Designing a minibinder against a GCN5-related N-acetyltransferase

The target was a GCN5-related N-acetyltransferase from Parvibaculaceae.

Target sequence: MQEELKTEQLLLRPLRETDAERLAGLANNWNIARMLSRMPYPYALNMAQDWIARTAAERAEGEEFVYAVTNGEGFIGTCGIQAHANGTHEIGYWIGEPYWNRGYATEAARAVLADGITRFGAETIVSGHYWENHASGRVLTKLGFRYTGEEYRWCAARQEKVRCLTMRLARLDN

Starting binder sequence: MEFNEEFFEKVRKFVSKSPELKEELKKALTRKKFRKILLKIFKEFGGDEYEEFKEFLNDPNIFYYLLSYYNPGYF

Structure prediction before any mutation:
């Protein structure tokens, strides 16, 4: 994966220690955390600091590539792709609530997806969203994902399994 | 993939036999390292079931549940 991805409105780059306060401030939001599988709630500064260090190690090992999504105002969310032991590569993202409904999630995910297709092959790329998260469904559909089924996934914030709609990237000319 | 309580109970028993490896699971910085520690535990205590347990870890839902359980500070 490329270290930096530049789009029309965004710069995607590796997370930095200096992102920790902004990341924690935006991530400490129930409306975000309850829609993600691994994000705890409440979300504290030390969790952001720890996670930033882990993303650097994961990138060095080639297991996960997380980007800070930044616009003209700075850090607004994250977007990344992670390898699974079953040979699939899963794309995921979140954008801070003040920045919703501005096309940022789609723009960021499209850039990560383009580089991920080149590196991993379109046929290996998957995603999904919790059944209530209709906005994420629309983003993923715009990116060319198609629904493949459902499963239950552990949600750290809710401390329970939640029904997740699974999706796979359709092989289309992009 | 369904939650496999029988598998998780066996994993908990194996992990309990080595406090040192349990602590290594808690402190593992990456998923690759966490997986390697689990495979070491399965090799030492899983006997003839080693390959079956290894295959279960290929399911992301099983793997991330174990990661959440033993390395709660991960992300």
């Amino acid at each position: 994966m490329q270290e930096e991805l530049k789009t029309e409105q965004l710069l995607l780059r590796p997370l930095r220690e200096t992102d920790a306060e902004r990341l924690a401030g935006l991530a400490n939001n129930w409306n975000i955390a309850r829609m993600l599988s691994r994000m705890p709630y409440p979300y504290a500064l030390n969790m952001a600091q720890d996670w930033i260090a882990r993303t650097a190690a994961e990138r060095a090992e080639g297991e996960e590539f997380v980007y800070a999504v930044t616009n003209g105002e700075g850090f607004i969310g994250t977007c990344g792709i992670q390898a699974h032991a079953n040979g699939t590569h899963e794309i995921g993202y979140w954008i801070g609530e003040p920045y919703w409904n501005r096309g940022y999630a789609t723009e960021a995910a499209r850039a990560v997806l383009a580089d991920g297709i080149t590196r991993f092959g379109a046929e290996t790329i998957v995603s999904g969203h919790y059944w209530e998260n209709h906005a994420s469904g629309r983003v993923l559909t715009k990116l060319g994902f198609r629904y493949t089924g459902e499963e239950y996934r552990w949600c750290a914030a809710r401390q329970e399994k939640v029904r997740c709609l699974t999706m796979r990237l359709a092989r289309l000319d992009n | 993939m369904e939650f496999n309580e029988e598998f998780f109970e066996k994993v908990r028993k194996f992990v309990s036999k080595s406090p040192e490896l349990k602590e290594e699971l808690k402190k593992a910085l990456t998923r690759k390292k966490f997986r390697k520690i689990l495979l070491k535990i399965f090799k030492e205590f899983g006997g003839d079931e080693y390959e079956e347990f290894k295959e279960f870890l290929n399911d992301p839902n099983i793997f991330y549940y174990l990661l959440s359980y033993y390395n709660p500070g991960y992300f």

All structures and effects on binding described here came from computation, and none was measured by experiment.

We began by changing the binder's arginine 31 to lysine, and given that mutation, the model expected improved binding. Arg31, in helix 3, had formed a salt bridge with the target's Glu58 but also lay near the target's positive Arg38. Lysine kept that bridge, added one to Glu64 and avoided Arg38, while giving up hydrogen bonds to Glu63 and Gln82. Better charge matching probably explained the gain, and this candidate became the working design.

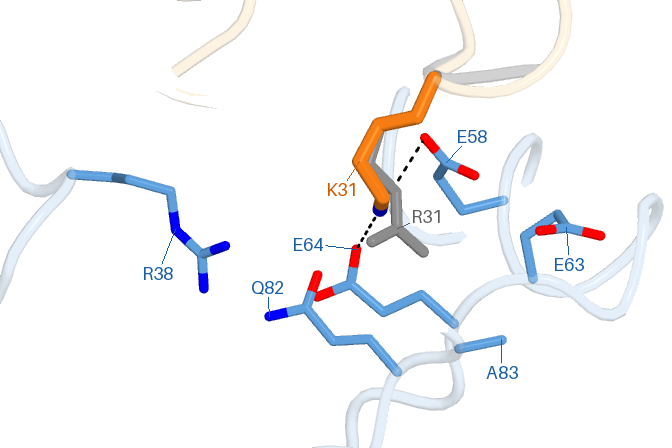
Arginine 31 to lysine near the target's Arg38, Glu58 and Glu64, with the old side chain gray, the new one orange and target residues blue. Throughout, dashed lines are the polar contacts of just the one model drawn; the description keeps to bonds found in a majority of the models.

The candidate with lysine 32 to glycine and asparagine 61 to aspartate was one to drop, with weaker predicted binding. In helix 5, Asn61 had hydrogen-bonded to the target's Glu151, whereas aspartate put a negative charge beside it. Gly32 lost most of the contact with the target's Glu61. Either charge repulsion or a glycine loosening helix 3 could have been responsible.

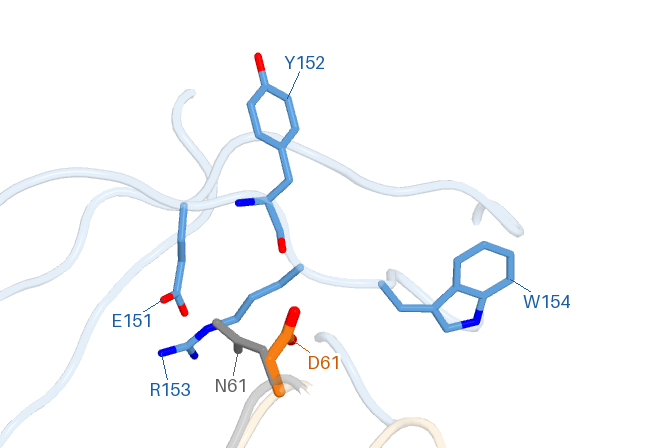
Asparagine 61 to aspartate, with the target's Glu151 and Arg153.

With lysine 32 to tyrosine and tyrosine 74 to arginine, it seemed from the prediction that binding was about as strong as in the working design, which we kept. Near the binder's tail, Arg74 replaced a hydrogen bond to the target's Glu58 with a salt bridge, but approached the positive Arg54. Lys31 lost its own bridge to Glu58, and Tyr32 only grazed the target's Glu61. Gains and losses may have cancelled.

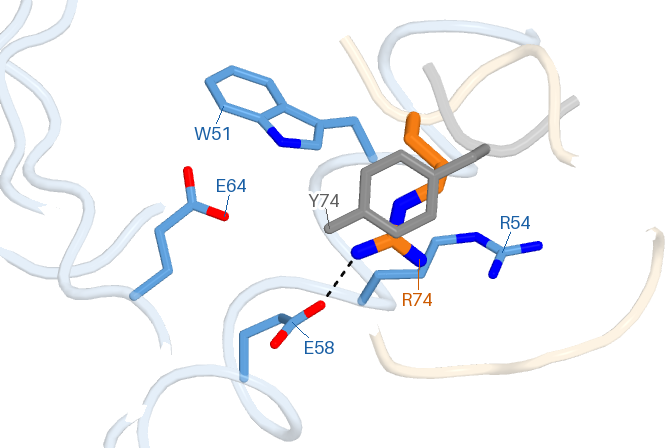
Tyrosine 74 to arginine, with the target's Trp51, Arg54 and Glu58.

For leucine 29 to lysine with asparagine 58 to aspartate, the predicted direction of change was none, and neither was kept. Loop residue 29 still just brushed the target's Arg54 and Glu58, and residue 58, in helix 4, still rested against the target's Ala85. Elsewhere, Lys32 gained a salt bridge to Glu63 while Lys31 lost its bridge to Glu58.

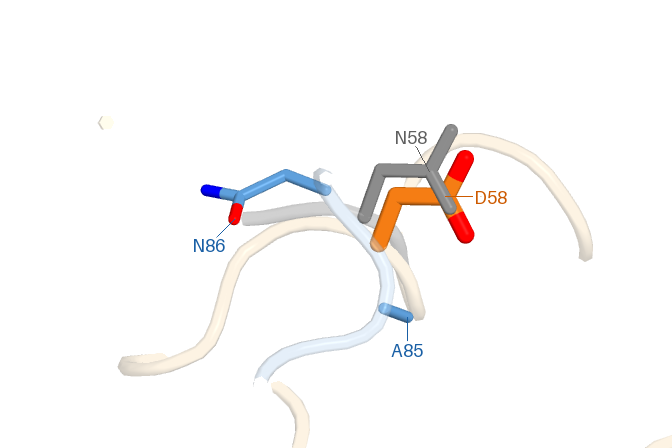
Asparagine 58 to aspartate, with the target's Ala85 and Asn86.

Alanine 28 to leucine with tyrosine 74 to histidine was likely, by the model, to be highly detrimental. The backbone of loop residue Ala28 had hydrogen-bonded to the target's Arg54, and Tyr74 had lain against Arg54 and Glu58. The candidate could not be placed reliably on the target, leaving no new contacts to explain the result, and we discarded it.

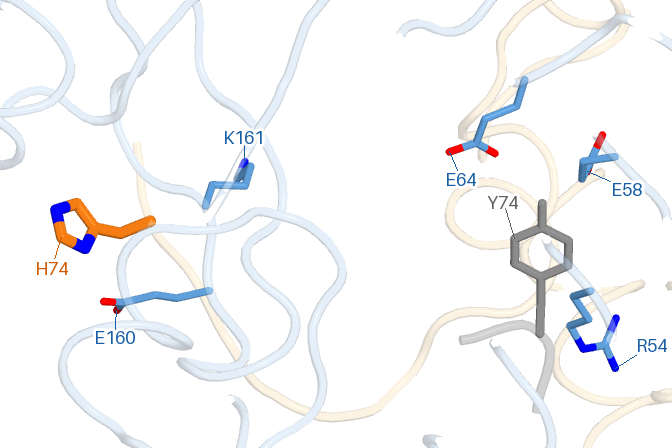
Tyrosine 74 to histidine, laid onto the earlier design's pose, with the target's Arg54 and Glu58.

Given methionine 1 to isoleucine and asparagine 61 to glutamate, the model expected essentially unaltered binding, so the working design stood. Residue 1 went from marginal contact to nothing consistent. The binder's new Glu61 lost the hydrogen bond to the target's Glu151 and sat near its like charge, but formed a salt bridge with Arg153. That bridge, which the shorter aspartate had not made, may have offset the repulsion.

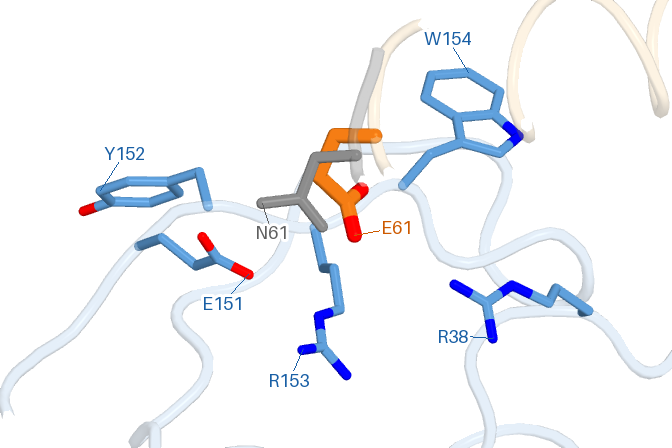
Asparagine 61 to glutamate, with the target's Glu151 and Arg153.

The candidate carrying threonine 30 to glutamate and lysine 31 to tyrosine was a drop, predicted to bind far worse. Thr30, in the loop before helix 3, had nestled against the target's Ala57, Glu58 and Glu61, hydrogen-bonding to the last. No trustworthy pose emerged. Adding a negative charge and removing a positive one plausibly suited this acidic patch poorly, though the two effects could not be separated.

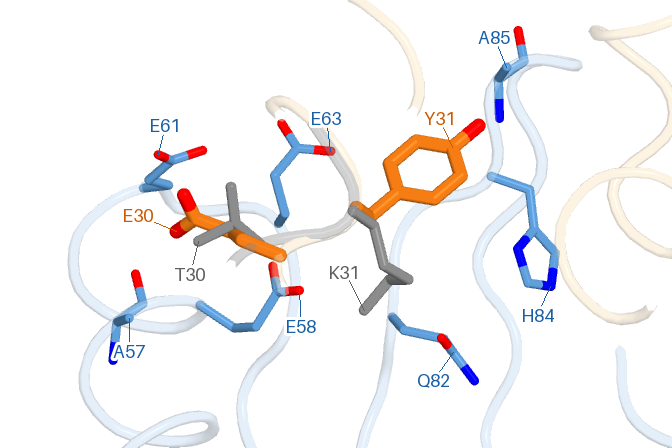
Threonine 30 to glutamate and lysine 31 to tyrosine, laid onto the earlier design's pose, with the target's Ala57, Glu58 and Glu61.

With alanine 28 to isoleucine, threonine 30 to alanine and arginine 35 to lysine, the modelled binding seemed much weaker than the working design's, and we set it aside. Its placement was again uncertain. Alanine lacked the hydroxyl for bonding to the target's Glu61, and isoleucine added bulk at position 28, as leucine had earlier. Arg35 had only skimmed the target's Ala85, making it a less obvious suspect.

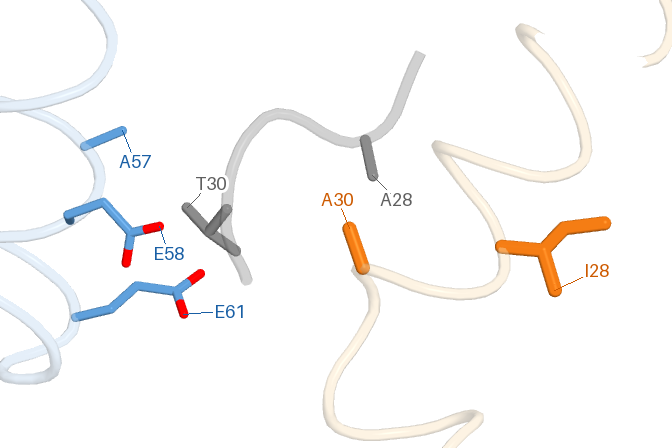
Threonine 30 to alanine and alanine 28 to isoleucine, laid onto the earlier design's pose, with the target's Ala57, Glu58 and Glu61.

For lysine 31 to serine with asparagine 58 to phenylalanine, the predicted direction was steeply downward, and both were discarded. The model settled on no dependable arrangement. Serine could not replace lysine's salt bridges to the target's Glu58 and Glu64, although a large ring beside the target's Ala85 might also have hurt.

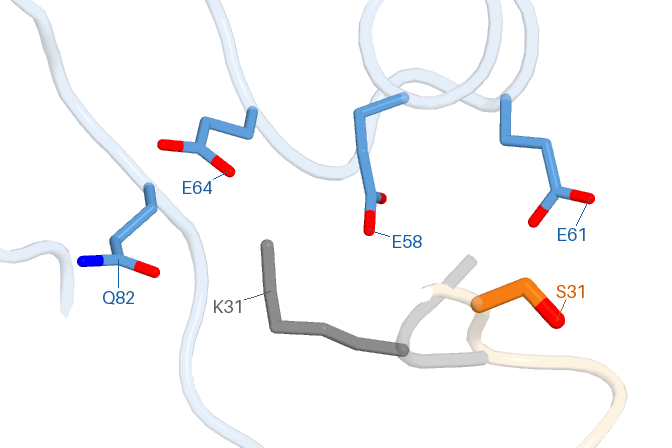
Lysine 31 to serine, laid onto the earlier design's pose, with the target's Glu58 and Glu64.

Tyrosine 64 to serine was likely, in the prediction, to be beneficial, and it entered the working design. In helix 5, the tyrosine had leaned on the target's Arg38 and His84 and hydrogen-bonded to Gln82. Serine traded these for a hydrogen bond to Arg38, while the binder's Asn61 came against Arg153. Removing the ring perhaps let the helix sit more comfortably.

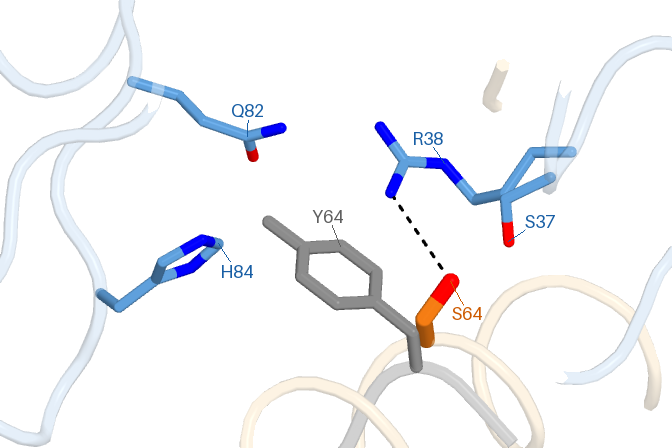
Tyrosine 64 to serine, with the target's Arg38, Gln82 and His84.

Given serine 68 to asparagine, the model expected binding to stay much the same, so we kept serine. The larger side chain, also in helix 5, made fuller contact with the target's Arg38, but Ser64 lost its hydrogen bond to that arginine. One interaction appeared simply to replace another.

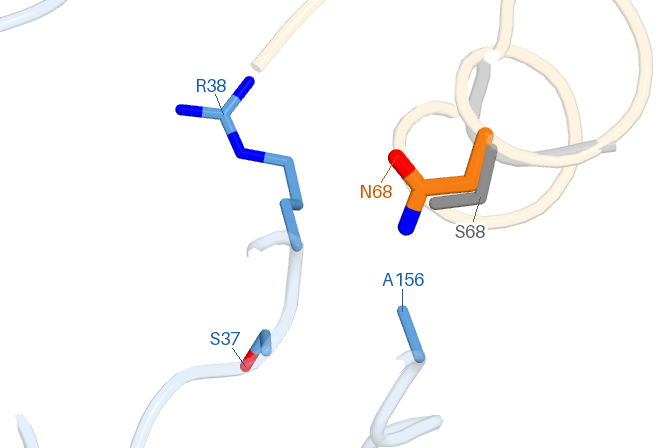
Serine 68 to asparagine, with the target's Ser37 and Arg38.

The asparagine 58 to threonine candidate offered no predicted gain or loss and was not kept. Threonine rested on the target's Ala85 as asparagine and aspartate had, though Lys31 lost some contact with the target's Glu58. This site apparently tolerated several small polar residues.

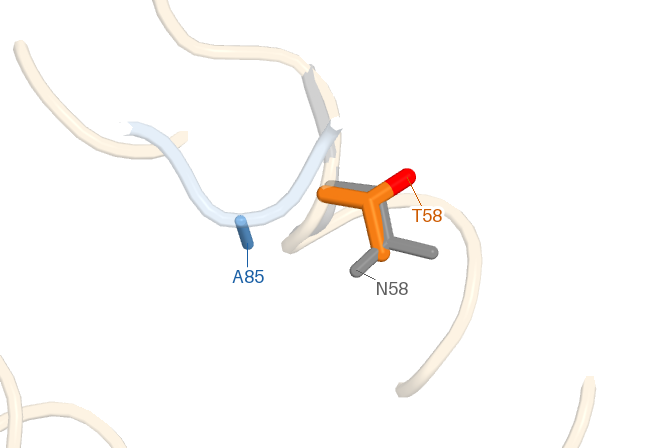
Asparagine 58 to threonine, with the target's Ala85.

With methionine 1 to glycine and tyrosine 74 to glycine, the modelled binding seemed stronger, and both were carried forward. Residue 1 had no stable contact before or after. Gly74 gave up the tyrosine's hydrogen bonds to the target's Glu58 and Glu64 and bonded backbone to backbone with Met39, perhaps because a more flexible tail could lie closer. The binder's Glu5 also gained a salt bridge to Lys161, while Ser64 lost its bond to Arg38. Neither glycine could be credited alone.

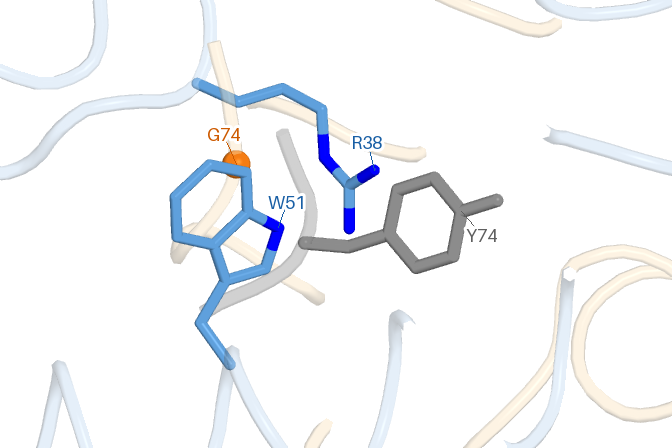
Tyrosine 74 to glycine, with the old binder laid onto the new pose, near the target's Arg38 and Trp51.

For phenylalanine 3 to leucine, leucine 29 to arginine and tyrosine 69 to valine, the predicted direction was upward, and all joined the working design. Leu3 lay against the target's Arg153 and Lys161, where phenylalanine had made no lasting contact, and Gly1 gained a backbone hydrogen bond to Glu151. Arg29 remained peripheral, and Val69 gave up the tyrosine's contact with Trp154. The better-seated N-terminus was a plausible but unisolated cause.

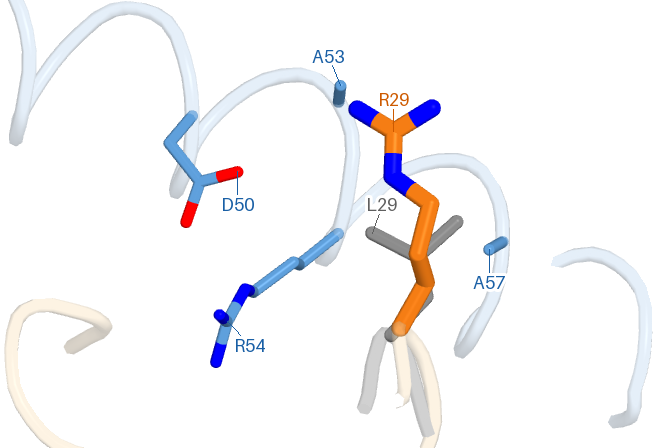
Leucine 29 to arginine, with the target's Asp50, Ala53, Arg54 and Ala57.

Lysine 32 to glutamate with glycine 74 to valine was likely, by the model, to be strongly detrimental, and was rejected. The contacts explained little: residue 32 still only grazed the target's Glu61, and Val74 kept the backbone bond that glycine by then made to Arg38, adding contact with Arg54. A negative charge near the acidic patch or a stiffer tail might have been the cost.

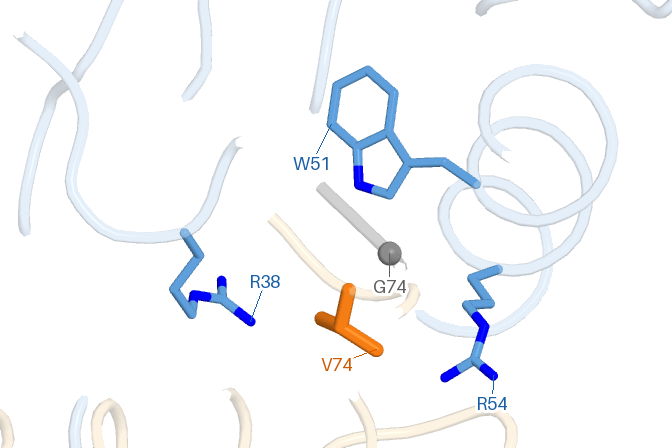
Glycine 74 to valine, with the target's Arg38, Trp51 and Arg54.

Given serine 68 to aspartate, the model expected diminished binding, and serine stayed. Where serine had made only light contact, aspartate hydrogen-bonded to the target's Trp154 and Gln159. However, the binder's Glu5 lost its salt bridge to Lys161. That loss, or the cost of partly burying a charge, may have outweighed the new bonds.

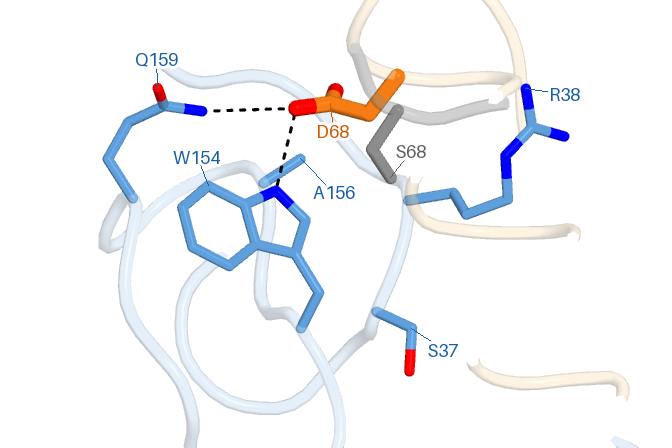
Serine 68 to aspartate, with the target's Trp154, Ala156 and Gln159.

The threonine 30 to arginine candidate was a drop, with far poorer predicted binding. Arginine touched the same target residues as threonine and even formed a salt bridge with Glu61, but neighbouring Lys31 lost its bridge to Glu58. Alongside the glutamate and alanine candidates, this suggested that threonine's compact shape and hydroxyl mattered more than an opposite charge.

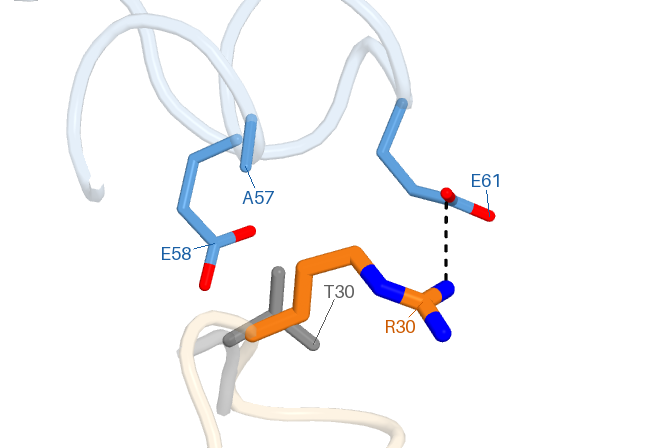
Threonine 30 to arginine, with the target's Ala57, Glu58 and Glu61.

With glycine 1 to tyrosine and leucine 67 to aspartate, the modelled binding seemed much weaker, and neither was kept. Residue 1 moved its backbone hydrogen bond from the target's Glu151 to Lys161, with which Leu3 lost contact. In helix 5, Asp67 stayed against Arg38 and gained salt bridges to it and Arg54. Yet Lys31 lost its bridge to Glu58 and came near Arg38, so the new pairings perhaps came at the expense of established ones.

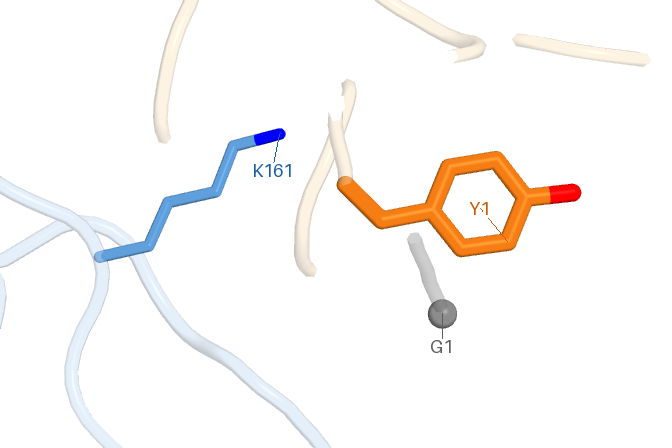
Glycine 1 to tyrosine, with the old binder laid onto the new pose, near the target's Lys161.

The best design overall therefore combined Gly1, Leu3, Arg29, Lys31, Ser64, Val69 and Gly74. It was predicted to bind far better than the starting design, with a confidently modelled interface.

Final binder sequence: GELNEEFFEKVRKFVSKSPELKEELKKARTKKKFRKILLKIFKEFGGDEYEEFKEFLNDPNIFSYLLSVYNPGGF

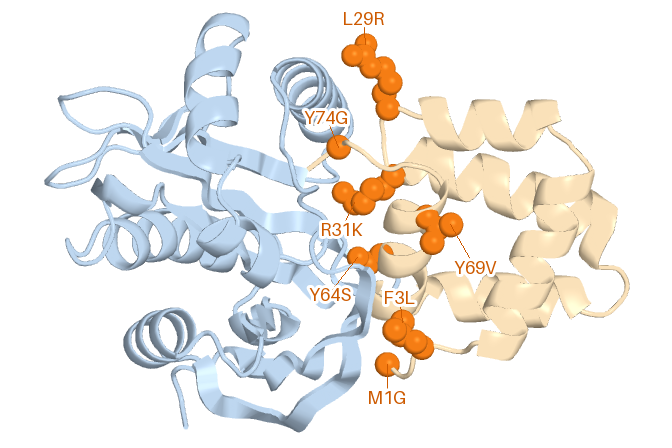
The final complex, with the target pale blue, the binder pale orange and side chains that differ from the start as orange spheres.

So what did this target want? At its acidic patch of Glu58, Glu61 and Glu64, the predictions favored a compact hydrogen-bonding threonine at binder position 30 and a lysine at 31 for salt bridges. Around the target's Arg38, they favored a small residue at 64 and leucine at 67, followed by a tail in which Asn71 bonded to Arg54, Gly74 offered its backbone, and Phe75 lay among Arg38, Met39, Trp51 and Trp94.

Along the target's strand from Glu151 to Trp154 and nearby Lys161, the favored design used the Gly1 backbone, a hydrophobic Leu3, an acidic Glu5, a neutral polar Asn61 and an aromatic Tyr65. Pro60 and a small polar residue at 58 covered the target's His84, Ala85 and Asn86.

The predictions argued against arginine at 30 and aspartate at 68. Less certainly, since these came only in combinations, they disfavored bulk at 28, losing the positive charge at 31, valine at 74 and acidic residues at 30, 32 or 67. A new salt bridge was no guarantee of better predicted binding, especially when an established one was lost with it.